Engineer: The target is the propanediol utilization protein PduA.

Target sequence: MSDVSELRGSALGFVETQGKTAATLAADAMVKAANVRLVTMQQPGGGIITVIVRGDVGAVKAAVDAGEAAAKVVGKVRSAHVIPRPHDDVEDLLERPPVR

Starting binder: GIPSPKELLKKFMEFDSAEDFLNWFKKNVLSKLPKKEKVRVLNTQSQYLLVSSIMSGYSSKERKKAKEGYKLAEKLMKEYMKKYGISEDFLNQ

Predicted starting complex, target first:
Amino acid sequence: MSDVSELRGSALGFVETQGKTAATLAADAMVKAANVRLVTMQQPGGGIITVIVRGDVGAVKAAVDAGEAAAKVVGKVRSAHVIPRPHDDVEDLLERPPVR
Amino acid sequence: GIPSPKELLKKFMEFDSAEDFLNWFKKNVLSKLPKKEKVRVLNTQSQYLLVSSIMSGYSSKERKKAKEGYKLAEKLMKEYMKKYGISEDFLNQ
Repeated sequence: MSDVSELRGSALGFVETQGKTAATLAADAMVKAANVRLVTMQQPGGGIITVIVRGDVGAVKAAVDAGEAAAKVVGKVRSAHVIPRPHDDVEDLLERPPVR
Repeated sequence: GIPSPKELLKKFMEFDSAEDFLNWFKKNVLSKLPKKEKVRVLNTQSQYLLVSSIMSGYSSKERKKAKEGYKLAEKLMKEYMKKYGISEDFLNQ
């Protein structure tokens, strides 16, 4: 039962990498470093991959720090962010599939 | 009423810079709101801009502008919180 709607309202963490290898290492490090759940990986194009995790705000902050550090070993981290308590409109945006 | 985050994003895209949008937003939307609502609206819009920038559908330039907008909105929100004595606990409610 991996219903990501159960995580609605919890903190969001983002690590945006250049390349799949860096994103894979970031995702692994994030889930190992703290009690967070990997929600999705967004691929807007151009080799950019964003790893998104959720959990309590403290856990998400720790996970993002770990993911960023791990990704930098093998590639480029473009950005990293934490949203402690996402608004419902933001949650709705995350559920919408990418469109061109 | 207050424009939705989606409507404000459309307006945001009309400005050449994130700073110009934030100046417009401050003068035309935020100025009409009570203190706590200024903070709530800024928090929502900053989050919306950030998430929009990582989803597909934007050019590299649009994503960069949206991330700049997120940072400016968050900064302004924190300035209002300090000015009005609003704690970060308010954002978790």

Analyst: All structures and binding effects here are computed, and would need confirming by experiment.

Engineer: What does Q47F+V51Y do in the binder's helix 3?

Analyst: It is predicted to diminish binding. Originally, Q47 lies against target I83 and hydrogen-bonds to the H87 backbone, while V51 nestles among target V90, L93 and L94. The mutant cannot be placed reliably. The rings may crowd this site, and phenylalanine cannot make glutamine's hydrogen bond, but neither replacement can be blamed alone.

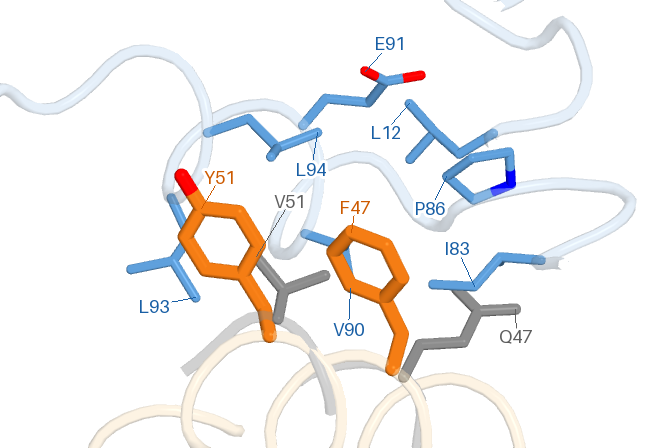
Q47F+V51Y overlaid on the earlier complex near target I83, V90, L93 and L94, with old side chains gray, new ones orange and target residues blue. Each close-up shows one of several predicted models, with close polar atoms joined by dashes; the text goes by what most predictions agree on, which may be fewer bonds.

Engineer: And P5I, in helix 1?

Analyst: Computed binding is about unchanged. Isoleucine touches target D89 just as proline does, so the starting design remains the current lead.

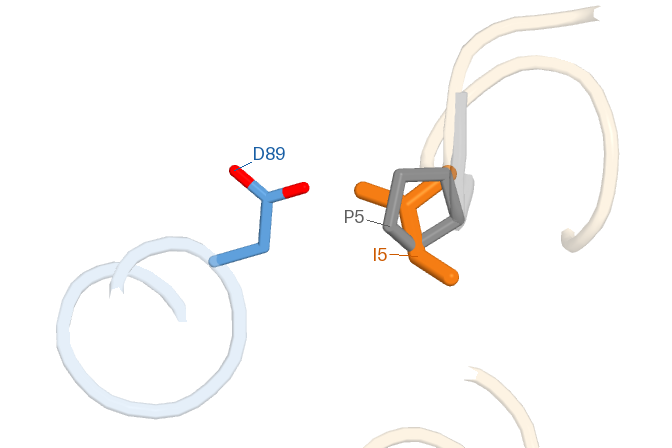
P5I beside target D89.

Engineer: What about Y58F, in the loop after helix 3?

Analyst: Computed binding goes up. Tyrosine has no consistent partner, whereas phenylalanine rests against target P98. Dropping the hydroxyl plausibly suits proline's nonpolar ring. This mutant becomes the current lead.

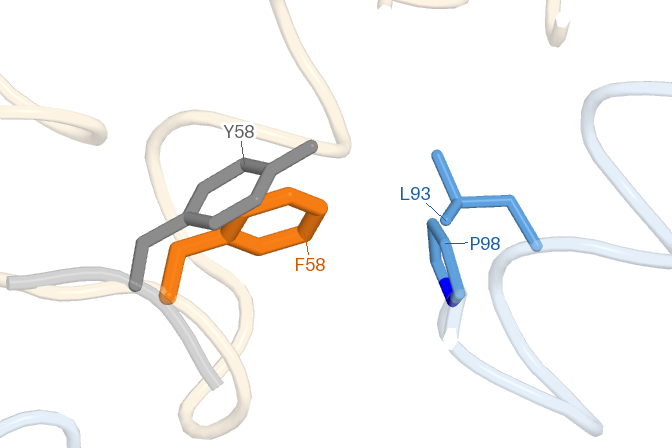
Y58F near target L93 and P98, with the old binder overlaid on the new complex.

Engineer: How does V51I+S56K fare, in helix 3 and that loop?

Analyst: It is far less likely to bind, by the model. In the current lead, V51 fits among target F14, V90, L93 and L94, and S56 makes a backbone hydrogen bond with target Q42. No dependable arrangement emerges for the mutant. Either larger side chain could be hard to accommodate.

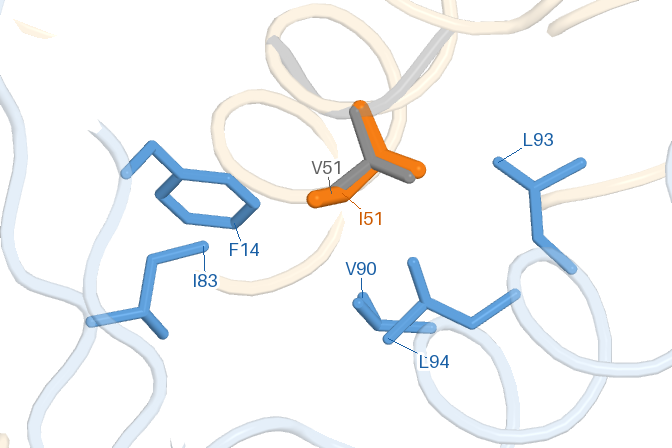
V51I among target F14, V90, L93 and L94.

Engineer: What happens with L91F, in helix 5?

Analyst: Computed binding goes down. Neither side chain keeps steady contact with the target, so the contacts don't explain the drop.

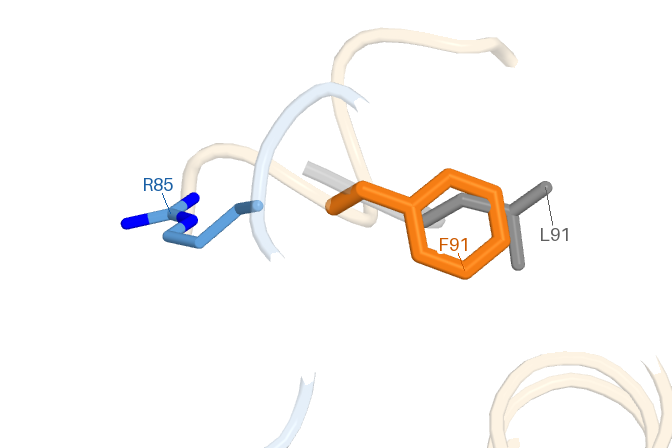
L91F with target R85.

Engineer: Take Y48G+Q93S, in helix 3 and at the binder's tail.

Analyst: That pair is predicted to diminish binding. Y48 covers target D89, V90 and L93, while glycine only grazes the latter two. Binder Q93 has a backbone hydrogen bond with target R85, which serine merely brushes. Either loss could matter, and glycine may also loosen the helix.

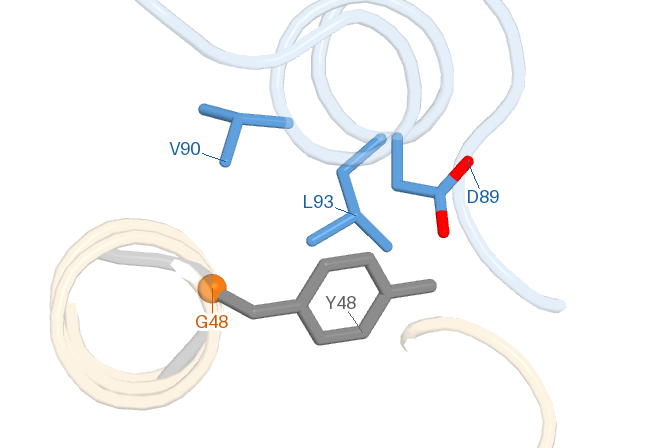
Y48G facing target D89, V90 and L93.

Engineer: And T44P, earlier in helix 3?

Analyst: The model makes this mutant less likely to bind. Proline still meets target H87, as threonine does, but the binder shifts and its P5 leaves target D89. Proline lacks the backbone hydrogen that helices use for bonding, so it may distort this one.

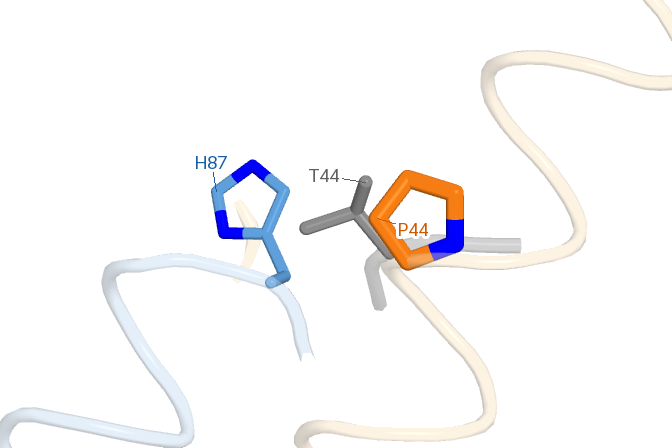
T44P next to target H87.

Engineer: What comes of V51I+I54N, both in helix 3?

Analyst: Computed binding goes down, and the mutant's placement is uncertain. In the current lead, V51 occupies the hydrophobic patch around target L93 and L94, and I54 leans on target F14 and T50. Polar asparagine probably suits that surface poorly. Both mutants containing V51I fare worse, though neither isolates it.

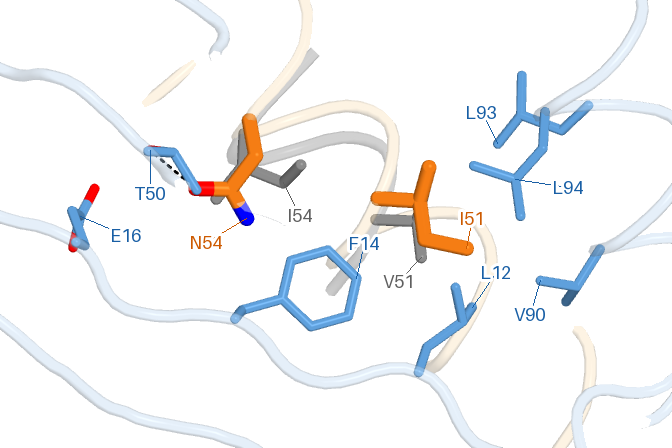
V51I+I54N near target F14, T50, V90, L93 and L94.

Engineer: How about Q47E?

Analyst: Predicted binding stays about level. Glutamate keeps the contact with target I83 but loses the hydrogen bond to the H87 backbone, and binder V51 parts from target V90. That hydrogen bond therefore seems dispensable here. The current lead retains glutamine.

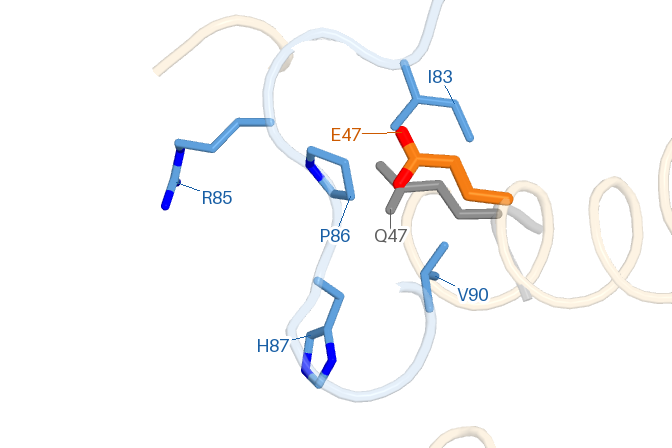
Q47E with target I83, H87 and V90.

Engineer: And L50E, a turn further along?

Analyst: It is predicted to diminish binding. Like leucine, glutamate touches target H81 and I83, and it even adds a hydrogen bond to H81. The cost of partly burying a charge probably outweighs that bond.

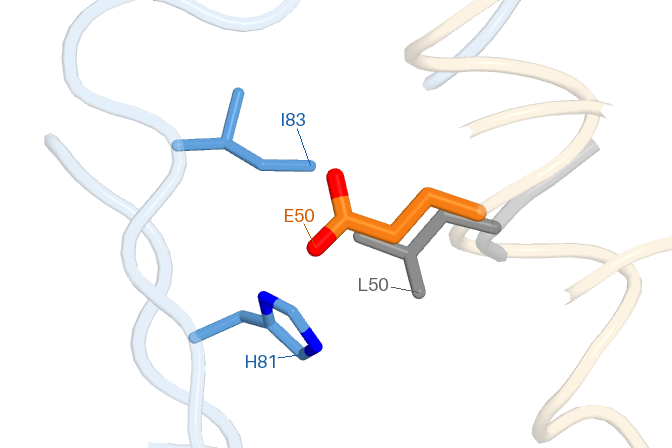
L50E against target H81 and I83.

Engineer: What does T44Y+K71N do, in helices 3 and 4?

Analyst: This pair is predicted to boost binding. Tyrosine keeps threonine's contact with target H87, while binder position 71 has no steady partner before or after. The new contacts lie elsewhere: binder P5 reaches target H87, and binder S4 and K6 hydrogen-bond to target D89, K6 by a backbone bond. The ring may help seat the binder's N-terminal end, but its effect cannot be separated from K71N. Both join Y58F in the current lead.

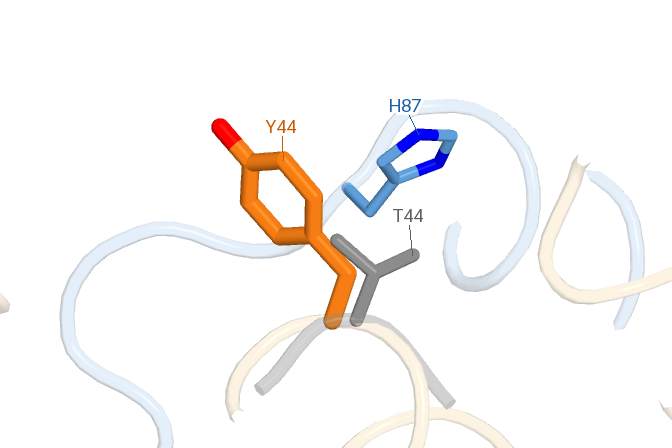
T44Y beside target H87.

Engineer: What about K6E+Q47V, in helices 1 and 3?

Analyst: Computed binding goes down sharply, with no convincing bound arrangement. In the current lead, K6 has its backbone bond with target D89, while Q47 touches target I83 and bonds to the backbone of R85 and H87. Glutamate may repel D89, and valine is shorter than glutamine and lacks its amide. Either could contribute.

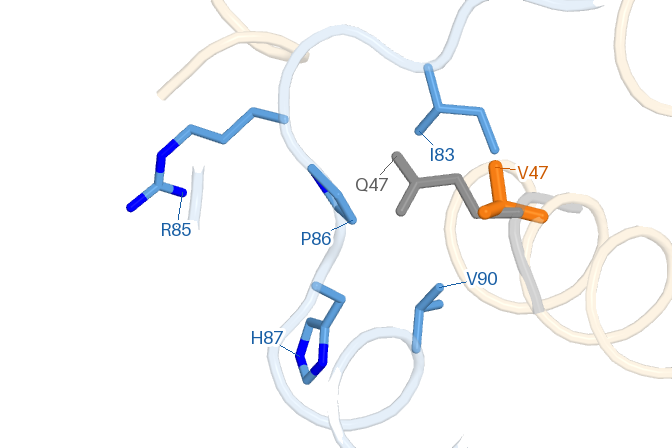
Q47V near target I83, R85 and H87.

Engineer: And L9F, in helix 1?

Analyst: By the model, it is more likely to bind, and it enters the current lead. Neither residue consistently touches the target, and binder M55 and F58 lose contact with target P97 and P98, respectively. The contacts leave this gain unexplained.

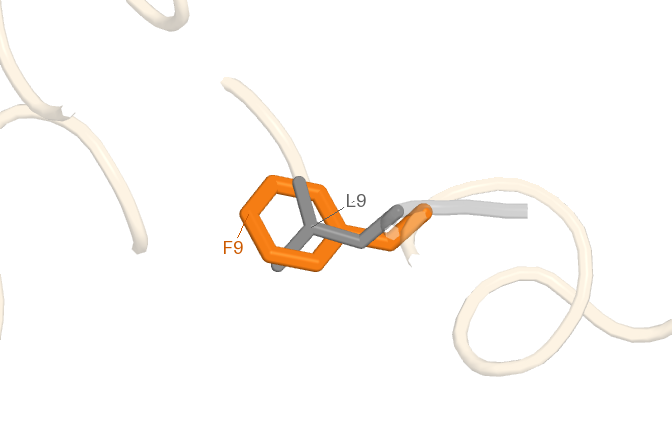
L9F, with no target residue close enough to draw.

Engineer: How does P5I+K67R do, in helices 1 and 4?

Analyst: Computed binding hardly moves. Isoleucine preserves the contacts with target H87 and D89, and arginine preserves the salt bridge to target E16. Binder S4 and K6 lose their hydrogen bonds to D89, while K6 gains a salt bridge to target D92 and F58 regains target P98. These changes may cancel out, and neither replacement is kept.

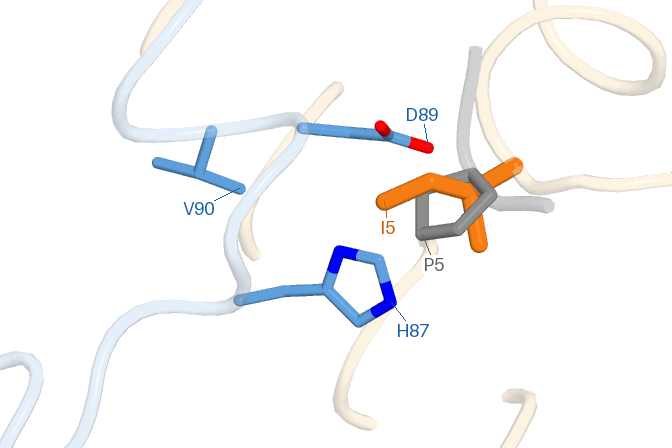
P5I near target H87, D89 and V90.

Engineer: What about K6N?

Analyst: It leaves predicted binding much the same. Asparagine loses lysine's packing against target D89 but retains the backbone hydrogen bond, which presumably needs no positive charge. The current lead keeps lysine.

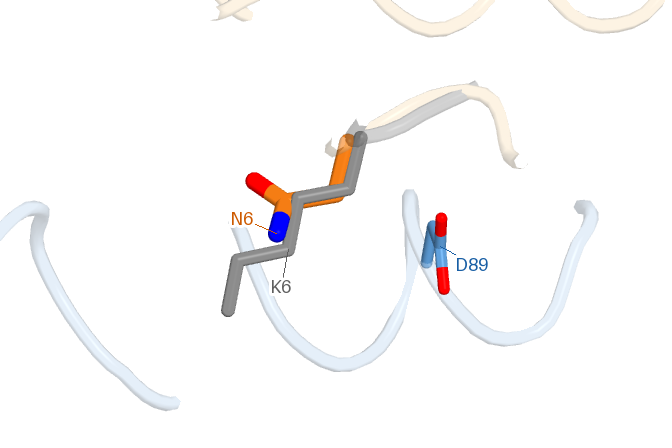
K6N beside target D89.

Engineer: And L50I+S56T, in helix 3 and the following loop?

Analyst: Computed binding goes up, and both are carried forward. Isoleucine holds on to target F14 and H81 but gives up I83. Threonine keeps serine's backbone bond with target Q42, adds further hydrogen bonding to it, and settles against Q43 and P44. Nearby, binder V51 trades target F14 for V90, I54 trades target I52 for E16, and M55 gains target L93. A snugger loop is a plausible cause, though the helix's repacking may matter too.

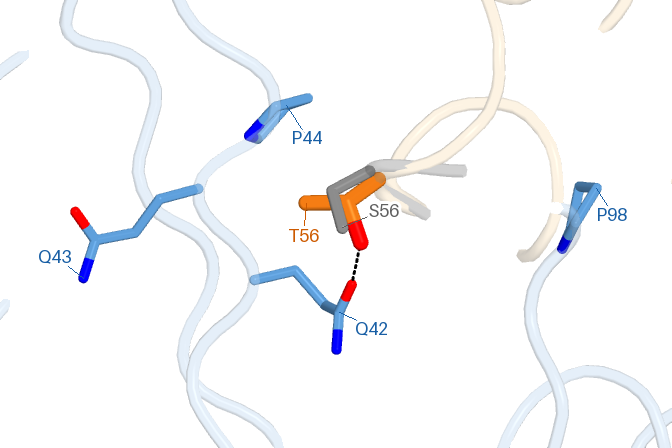
S56T alongside target Q42, Q43 and P44.

Engineer: What does T56I+R63T do, in that loop and helix 4?

Analyst: It is predicted to diminish binding greatly, and the mutant has no trustworthy placement. In the current lead, T56 bonds to target Q42, and both T56 and R63 rest on target P44. Isoleucine removes the hydroxyl, and threonine may be too short to reach as arginine does. Their separate effects are unknown.

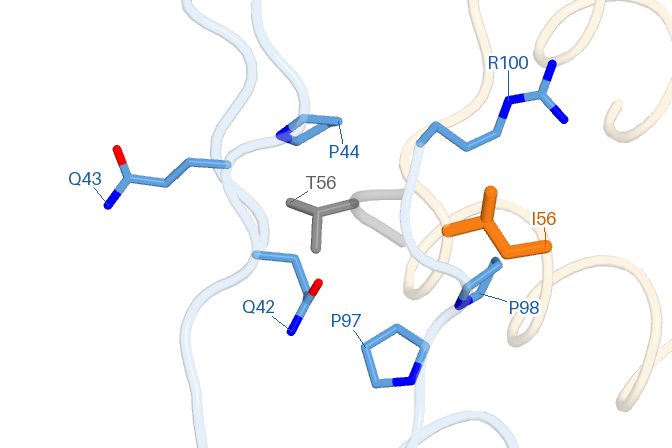
T56I overlaid on the earlier complex near target Q42, Q43 and P44.

Engineer: Which design is best overall?

Analyst: The one carrying L9F+T44Y+L50I+S56T+Y58F+K71N. By the model, it is far more likely to bind than the starting design, and its interface is confidently predicted.

Final binder: GIPSPKELFKKFMEFDSAEDFLNWFKKNVLSKLPKKEKVRVLNYQSQYLIVSSIMTGFSSKERKKAKEGYNLAEKLMKEYMKKYGISEDFLNQ

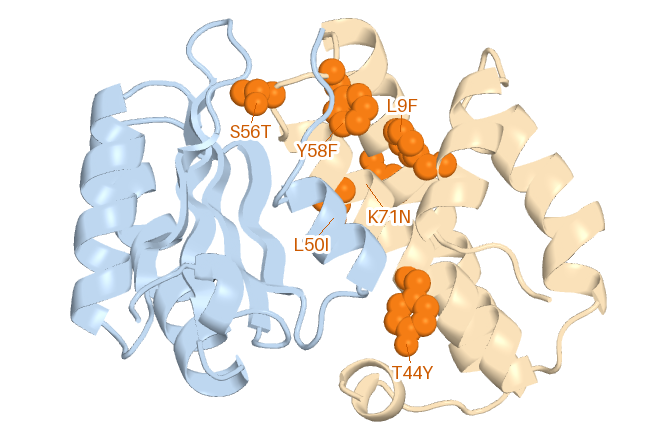
The whole final complex, with the target pale blue, the binder pale orange and side chains that differ from the start as orange spheres.

Engineer: So what does this target want from a binder?

Analyst: The predictions favor a largely nonpolar face on helix 3. Binder Y48 and a compact V51 cover the patch formed by target V90, L93 and L94, while I50 and I54 meet target F14. Alongside, Y44 rests on target H87, and position 47 accepts glutamine or glutamate against target I83.

In the loop, they favor a small hydroxyl-bearing residue at 56 by target Q42, and phenylalanine at 58 by target L93 and P98. Around the edge, binder residues 4 to 6 engage target D89 with some freedom of side chain, and either lysine or arginine at 67 pairs with target E16. F9 is favored without a direct contact.

The predictions argue against proline at binder position 44, a negative charge at 50 and phenylalanine at 91. With less certainty, because these replacements come in pairs, they also disfavor enlarging V51, stripping Y48 to glycine, making I54 polar, placing glutamate at 6, shortening R63, or putting nonpolar side chains at 47 or 56.